Fitting a minibinder to a pigeon pea ribonuclease H protein

A tyrosine stands out from one of the target's strands, its broad ring offering a surface for a binder to wrap around. The target is an At1g65750-family ribonuclease H protein from Cajanus cajan, possibly just one domain of it, and the binder has 69 residues. Nothing here has been made or assayed: all structures and effects on binding are predictions.

Target sequence: MSSLFRTLWGPQERVARQEHHVTCLQASQGQVTVHVDGSALGSPGPAGYGGLCRDNFGRWLMGFYGDAGVGDNLKAELLAILHGMKLAWRANFRNILCVSDSLLAVNLVLGPLDVLHKYAPIIAHIKELLQQSWSVCVCHSLR

Starting binder: QKKVSATLKIGKYKLKVSSAKKMSKDQIKQFIKILKKLLGIDDDDDEIEIDGVNSEDDGSLYFTFEDDN

Structure prediction before any mutation:
Amino acid sequence: MSSLFRTLWGPQERVARQEHHVTCLQASQGQVTVHVDGSALGSPGPAGYGGLCRDNFGRWLMGFYGDAGVGDNLKAELLAILHGMKLAWRANFRNILCVSDSLLAVNLVLGPLDVLHKYAPIIAHIKELLQQSWSVCVCHSLR
Amino acid sequence: QKKVSATLKIGKYKLKVSSAKKMSKDQIKQFIKILKKLLGIDDDDDEIEIDGVNSEDDGSLYFTFEDDN
């Protein structure tokens, strides 16, 4: 009976893990890796964000850049994650590994929302995107 | 939305860049810095060639890679 397997592989299947945050793994077959980065010219200063999408064969597919306004590196890194996920969704990628070199940004995204954090609206928006119908992981990697 | 198309050469890569909006000099500098970091290109060594970039007010860039089959 097919329903038994589907029940076992339902919503819990899309998490695949028992940890409270997901550690970066190698991209699975068919997974698109979204490498994001943010930068500020000062703290605070003019800031920007960008990213690149890469297929599981290591080919660069597409990317983005946007203005983060005046802010610090953390603002820019959070916006890079947000817009990287938005781009991936719009491009119809549904198996995503988002990779950031900002451990702080990744921890804020994967941890509980602090509604008093100065960037709580950005973090909350990222968390809403994580709940969409796709397989998405956010992880830290040194670059 | 009116699309503006430009070609950007950076290192060994060619990008087709499209934007409905113009970028300031500071935004272009940050775009190039971020792009170099993500592609693993040295900041100080490579000459950057930009053909056809439209200089309008602020905006987001979306681009695709043209090199490689």

That tyrosine is Tyr65. At the outset, the binder's first helix lies across the target's sheet, from Tyr65 to Leu52 and Trp60, while its third strand pairs with the target's backbone at Gly63 and Tyr65. Each mutant is compared with the baseline, the best design up to that point.

1. The substitution p.Phe65Tyr is predicted to weaken binding. On the binder's third strand, Phe65 rests against target Leu52, Trp60 and Met62, but tyrosine keeps only Trp60. Binder Leu35 and Phe63 also lose Leu52, though a few contacts form elsewhere. The added hydroxyl probably fits poorly in this greasy cluster.

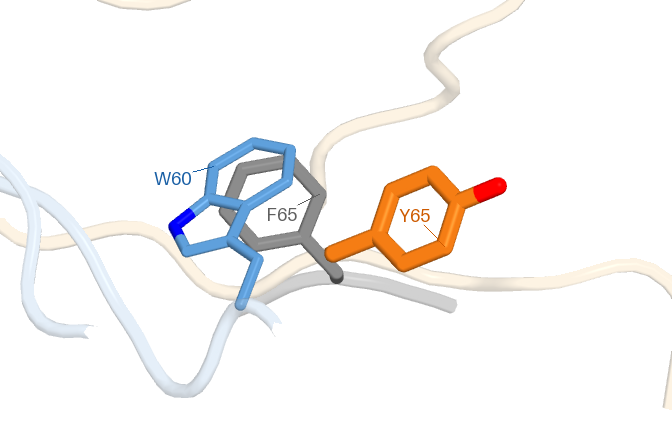
p.Phe65Tyr near target Trp60, with the old binder overlaid on the new pose, the old side chain gray, the new one orange and target residues blue. In every panel, a dashed line is a polar contact in that particular model; a bond that most other predictions lack is treated as absent in the text.

2. With p.Leu38Ser, predicted binding weakens. Leu38 reaches from the binder's helix to target His35, Asp37, Gly51 and Leu52, whereas serine touches only Leu52. A small polar side chain seems unable to cover this stretch of sheet.

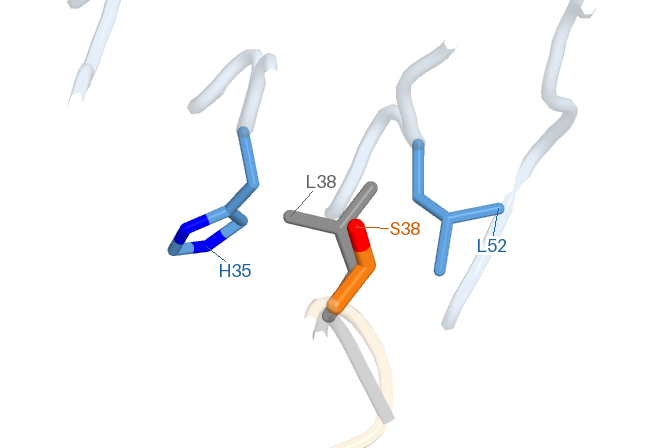
p.Leu38Ser with target His35 and Leu52, the old binder overlaid.

3. The mutant p.Asn69Asp leaves predicted binding about the same. This is the binder's last residue, and neither the amide nor the acid makes lasting contact with the target.

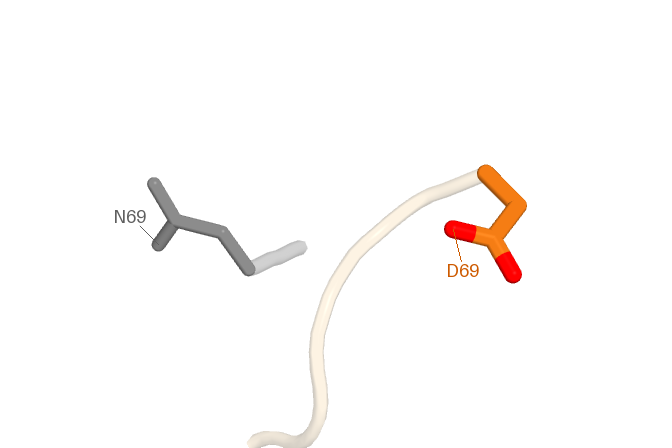
p.Asn69Asp, the old binder overlaid, with no target residue near enough to draw.

4. Together, p.Leu35Ile, p.Gly59Tyr and p.Leu61Arg are predicted to weaken binding. In the baseline, helix residue Leu35 meets target Leu52, loop residue Gly59 grazes target residues 65 to 67, and strand residue Leu61 lies against target Tyr65 and shares a backbone hydrogen bond with it. The mutant cannot be placed reliably, so its contacts are unknown and no single substitution can be blamed.

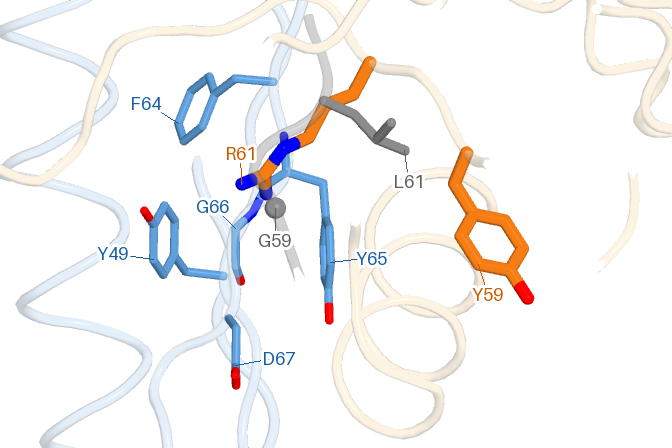
p.Leu61Arg and p.Gly59Tyr laid onto the baseline's pose, near target Tyr49, Phe64, Tyr65 and Asp67.

5. The helix substitution p.Gln30Leu is predicted to strengthen binding. Glutamine hydrogen-bonds to the target's backbone at Ser39, Pro46 and Gly48. Leucine gives up those bonds, keeps contact with Leu41 and Ala47, and settles against Ser39 and Tyr65. Nearby, binder Gln27 gains hydrogen bonds to target Ala47 and Tyr65, and binder Asp26 reaches Pro46. Nonpolar contact may be worth more here than hydrogen bonds that compete with water. This mutant becomes the baseline.

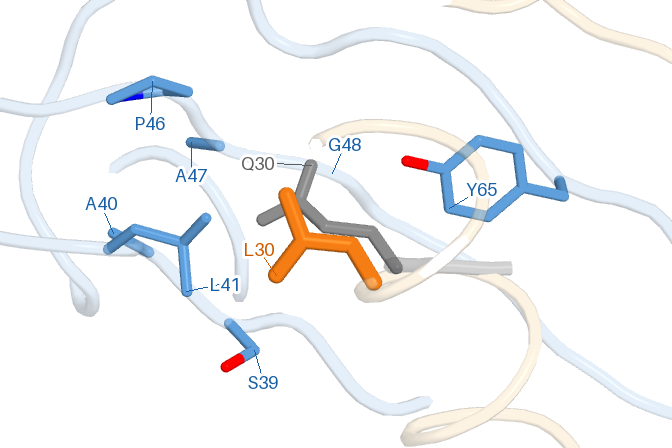
p.Gln30Leu among target Ser39, Leu41, Pro46, Ala47 and Tyr65.

6. For p.Glu56Asp, predicted binding is essentially unchanged. The pose shifts, but neither acid on this binder loop holds a contact with the target, and the baseline keeps glutamate.

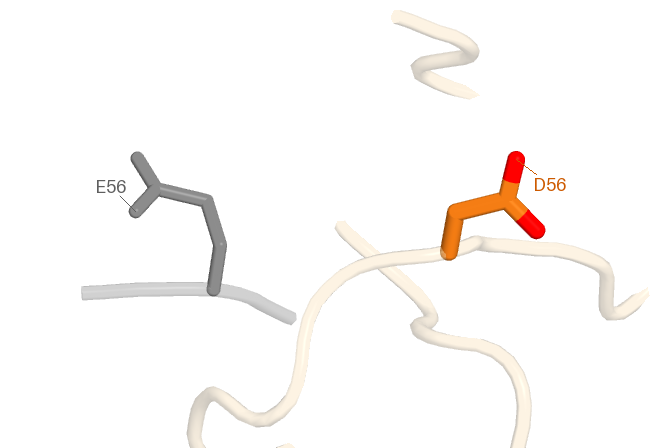
p.Glu56Asp, the old binder overlaid, with no target residue in drawing range.

7. Introducing p.Lys9Arg makes little difference to predicted binding. The position, on the binder's first strand, stays positively charged and has no stable partner on the target either way.

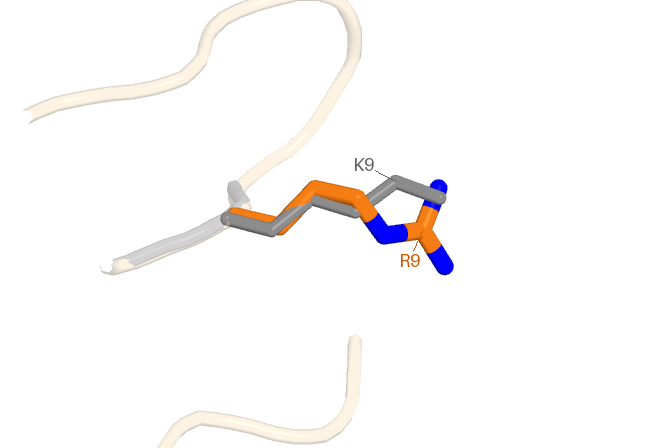
p.Lys9Arg, the old binder overlaid, with no target residue close enough to show.

8. The loop substitution p.Asp58Glu is predicted to be about neutral. Aspartate has no persistent target contact, and the longer glutamate only brushes target Arg90. Opposite charges can attract, but this encounter seems too glancing to matter.

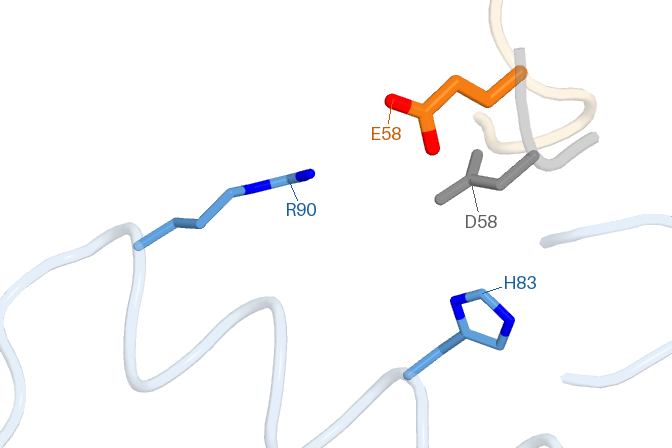
p.Asp58Glu near target His83 and Arg90.

9. Binding is predicted to weaken with p.Phe31Tyr. Both rings lean from the binder's helix onto target Tyr65, and the only loss is between binder Ile34 and target Gly38. The contacts do little to explain the result, though partly burying a hydroxyl could carry a cost.

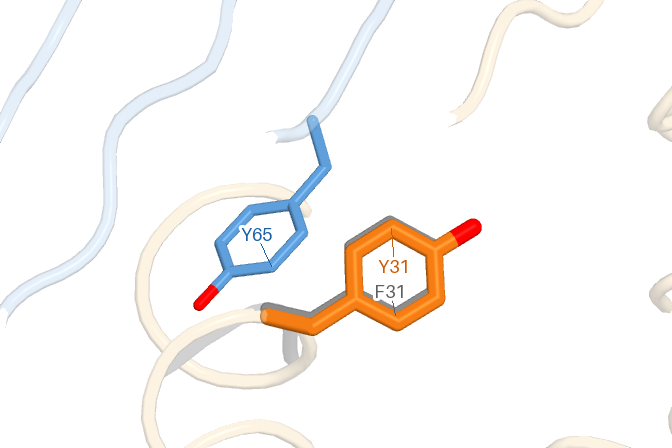
p.Phe31Tyr beside target Tyr65.

10. With p.Leu38Ile, predicted binding holds about level. Isoleucine preserves the leucine's contacts with target His35, Val36, Asp37, Gly51 and Leu52, and adds Trp60. Set beside the serine mutant, this suggests that the position needs nonpolar bulk but tolerates different branching. Leucine stays.

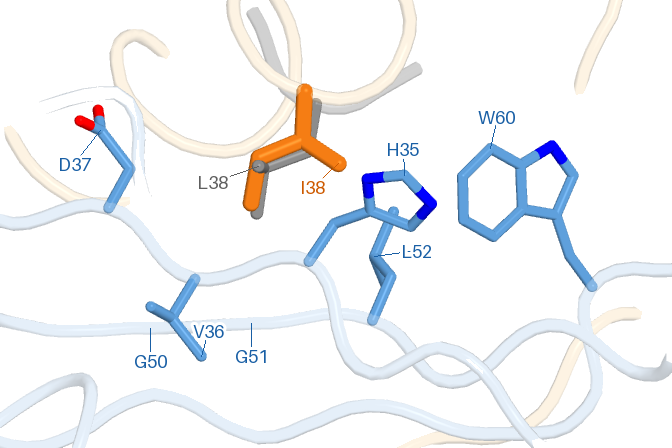
p.Leu38Ile against target His35, Val36, Asp37, Leu52 and Trp60.

11. The combination of p.Lys21Pro, p.Gln27Glu and p.Leu30Arg is predicted to strengthen binding. Binder loop position 21 has no lasting target contact before or after. In the helix, Glu27 loses the glutamine's hydrogen bonds to target Ala47, Tyr65 and Asp67, and sits near the like charge of Asp67. Arg30 keeps Ala47 and Tyr65, presumably through its hydrocarbon stem, and trades Ser39 and Leu41 for Pro46.

Elsewhere, binder Asp26 and Lys33 lose contacts, while binder Phe65 gains a backbone hydrogen bond to target Leu61, extending the strand pairing. With so much lost, the contacts do not fully explain the gain, and no one substitution can take the credit. All three enter the baseline.

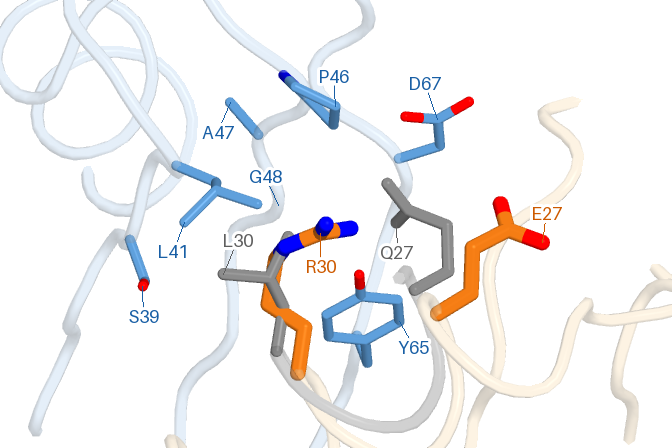
p.Leu30Arg and p.Gln27Glu near target Pro46, Ala47, Tyr65 and Asp67.

12. Three helix substitutions, p.Glu27Arg, p.Ile34Leu and p.Leu35Asp, are predicted to weaken binding sharply. Beforehand, Glu27 is near target Asp67, Ile34 covers target Ser39, Tyr49, Gly50 and Tyr65, and Leu35 touches target Leu52. No trustworthy pose emerges for the mutant. An acid facing nonpolar Leu52 is a plausible culprit, but its effect cannot be separated from the others.

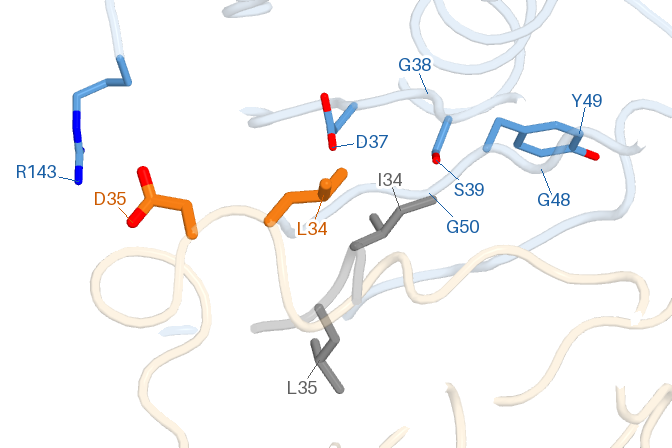
p.Ile34Leu and p.Leu35Asp laid onto the baseline's pose, near target Asp37, Ser39, Tyr49 and Gly50.

13. On its own, p.Leu61Gln is predicted to weaken binding greatly. Glutamine still touches target Tyr65, but the backbone hydrogen bond to it disappears. Binder Ser60, Tyr62 and Ile34 lose target Tyr49, Phe64 and Ser39 respectively, and binder Lys37 ends up near the like charge of target Arg143. Leucine may be what seats this end of the strand, which would also fit the earlier mutant carrying arginine here.

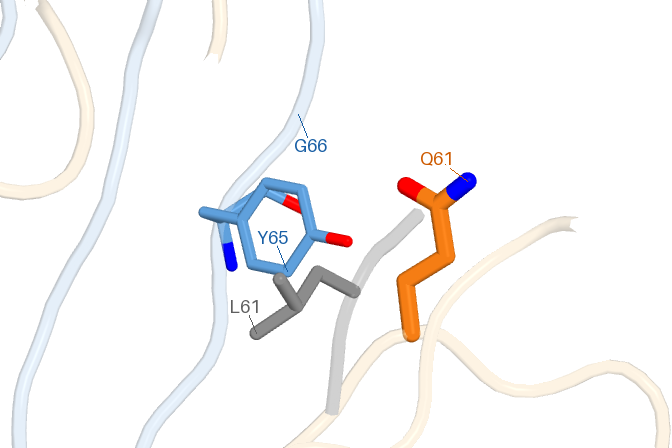
p.Leu61Gln beside target Tyr65 and Gly66.

14. Applied to the current baseline, p.Glu56Asp produces no appreciable change in predicted binding. The loop residue again has no steady hold on the target at either length.

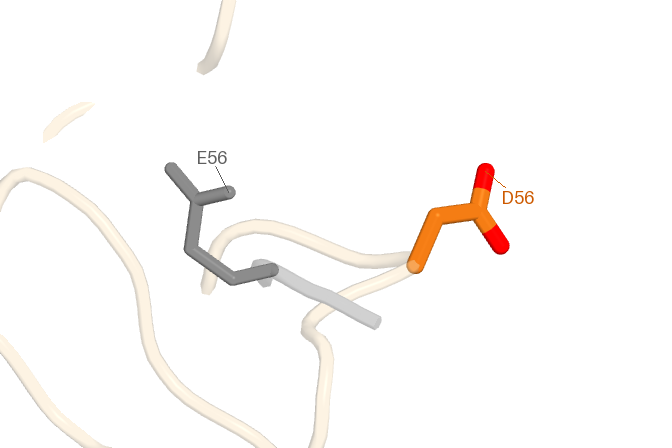
p.Glu56Asp, the old binder overlaid, with no target residue near enough to appear.

15. The mutant p.Ser60Ile is predicted to strengthen binding. Just before the binder's third strand, serine donates or accepts a hydrogen bond with target Tyr49. Isoleucine instead nestles against target Phe64 and His83, and covering those rings probably outweighs the lost bond. Binder Leu38 also gains target Val36, while Ile34 loses Ser39. The substitution is carried forward.

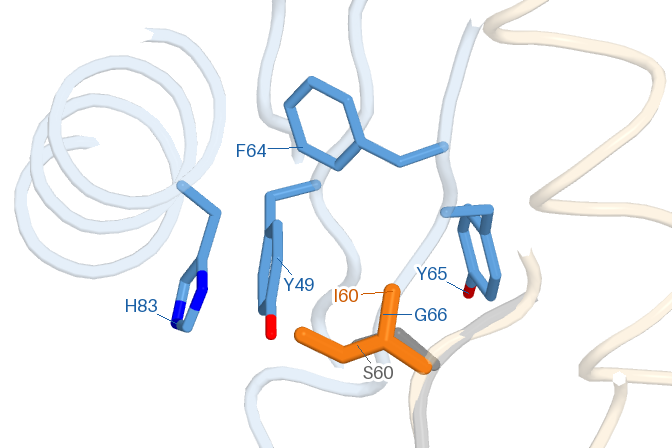
p.Ser60Ile among target Tyr49, Phe64, Tyr65 and His83.

16. Predicted binding scarcely moves with p.Phe63Trp. On the binder's third strand, tryptophan retains the contacts with target Leu52, Gly63 and Phe64 and the backbone hydrogen bond to Gly63, and adds Tyr65. There appears to be room for the larger ring but no clear reward, so phenylalanine remains.

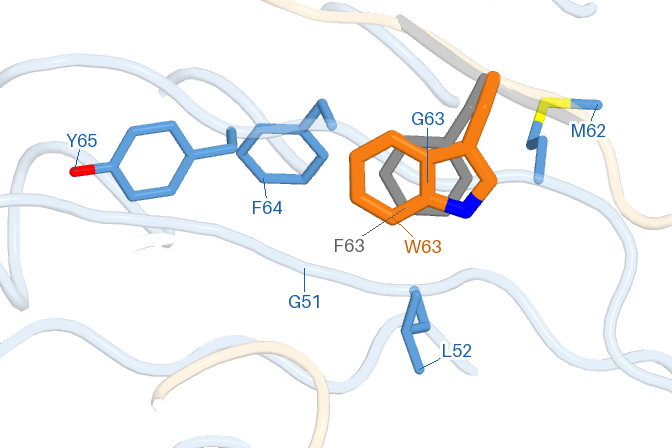
p.Phe63Trp with target Leu52, Gly63, Phe64 and Tyr65.

17. The exchange p.Ile48Leu has no notable predicted effect on binding. Neither isomer engages the target from this binder loop.

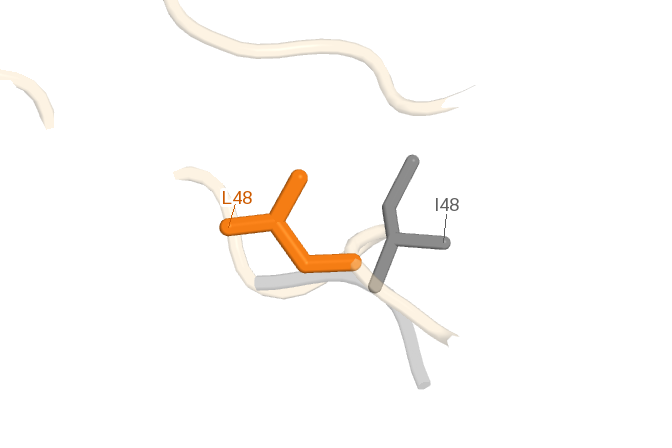
p.Ile48Leu, with no target residue close enough to draw.

18. Combining p.Asp26Glu, p.Lys33Ser and p.Glu56Asp leaves predicted binding much as it was. In this baseline, the two helix positions and the loop position all lack sustained target contacts, and the substitutions create none.

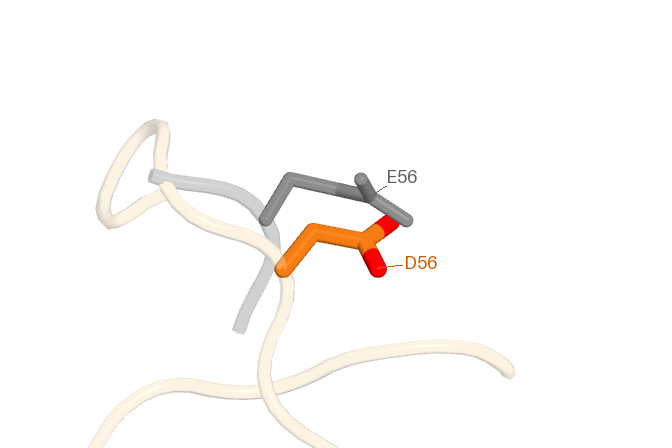
p.Glu56Asp, with no target residue within drawing distance.

The best design overall is mutant 15, which differs from the start by p.Lys21Pro, p.Gln27Glu, p.Gln30Arg and p.Ser60Ile. It is predicted to bind far more strongly than the starting design, and its interface is modelled with confidence.

Final binder: QKKVSATLKIGKYKLKVSSAPKMSKDEIKRFIKILKKLLGIDDDDDEIEIDGVNSEDDGILYFTFEDDN

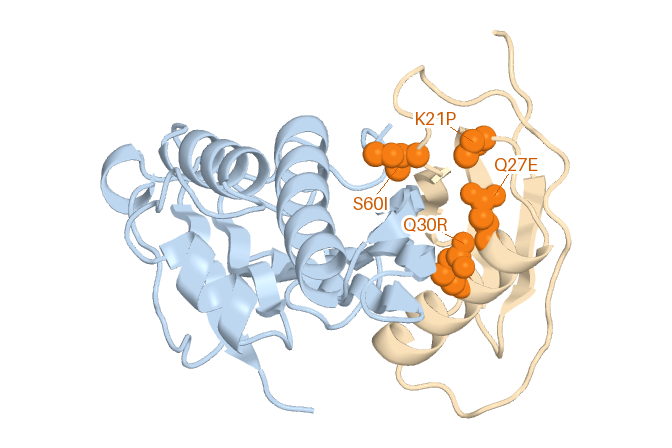
The whole final complex, with the target pale blue, the binder pale orange and the side chains that differ from the start as orange spheres.

The predictions favor a binder that pairs a strand with the target's sheet and covers the neighboring surface with nonpolar side chains. Binder Leu61, Phe63 and Phe65 make backbone hydrogen bonds to target Tyr65, Gly63 and Leu61 respectively. Leucine is preferred at binder position 61, either phenylalanine or tryptophan serves at 63, and phenylalanine suits 65. Isoleucine at 60 joins Tyr62 in covering target Phe64.

On the binder's helix, the predictions favor phenylalanine at 31 against target Tyr65, and leucine or isoleucine at 38. Position 30 appears to suit a side chain whose hydrocarbon portion reaches target Ala47 and Tyr65. Binder Ile34 and Leu35 contribute nonpolar contacts and Lys37 forms salt bridges with target Asp37 and Asp101, though none is varied alone.

The changes to avoid, by these predictions, are hydroxyls on the binder's rings at 31 and 65, a small polar residue at 38 and, above all, glutamine at 61. Conservative swaps away from the interface offer little predicted gain.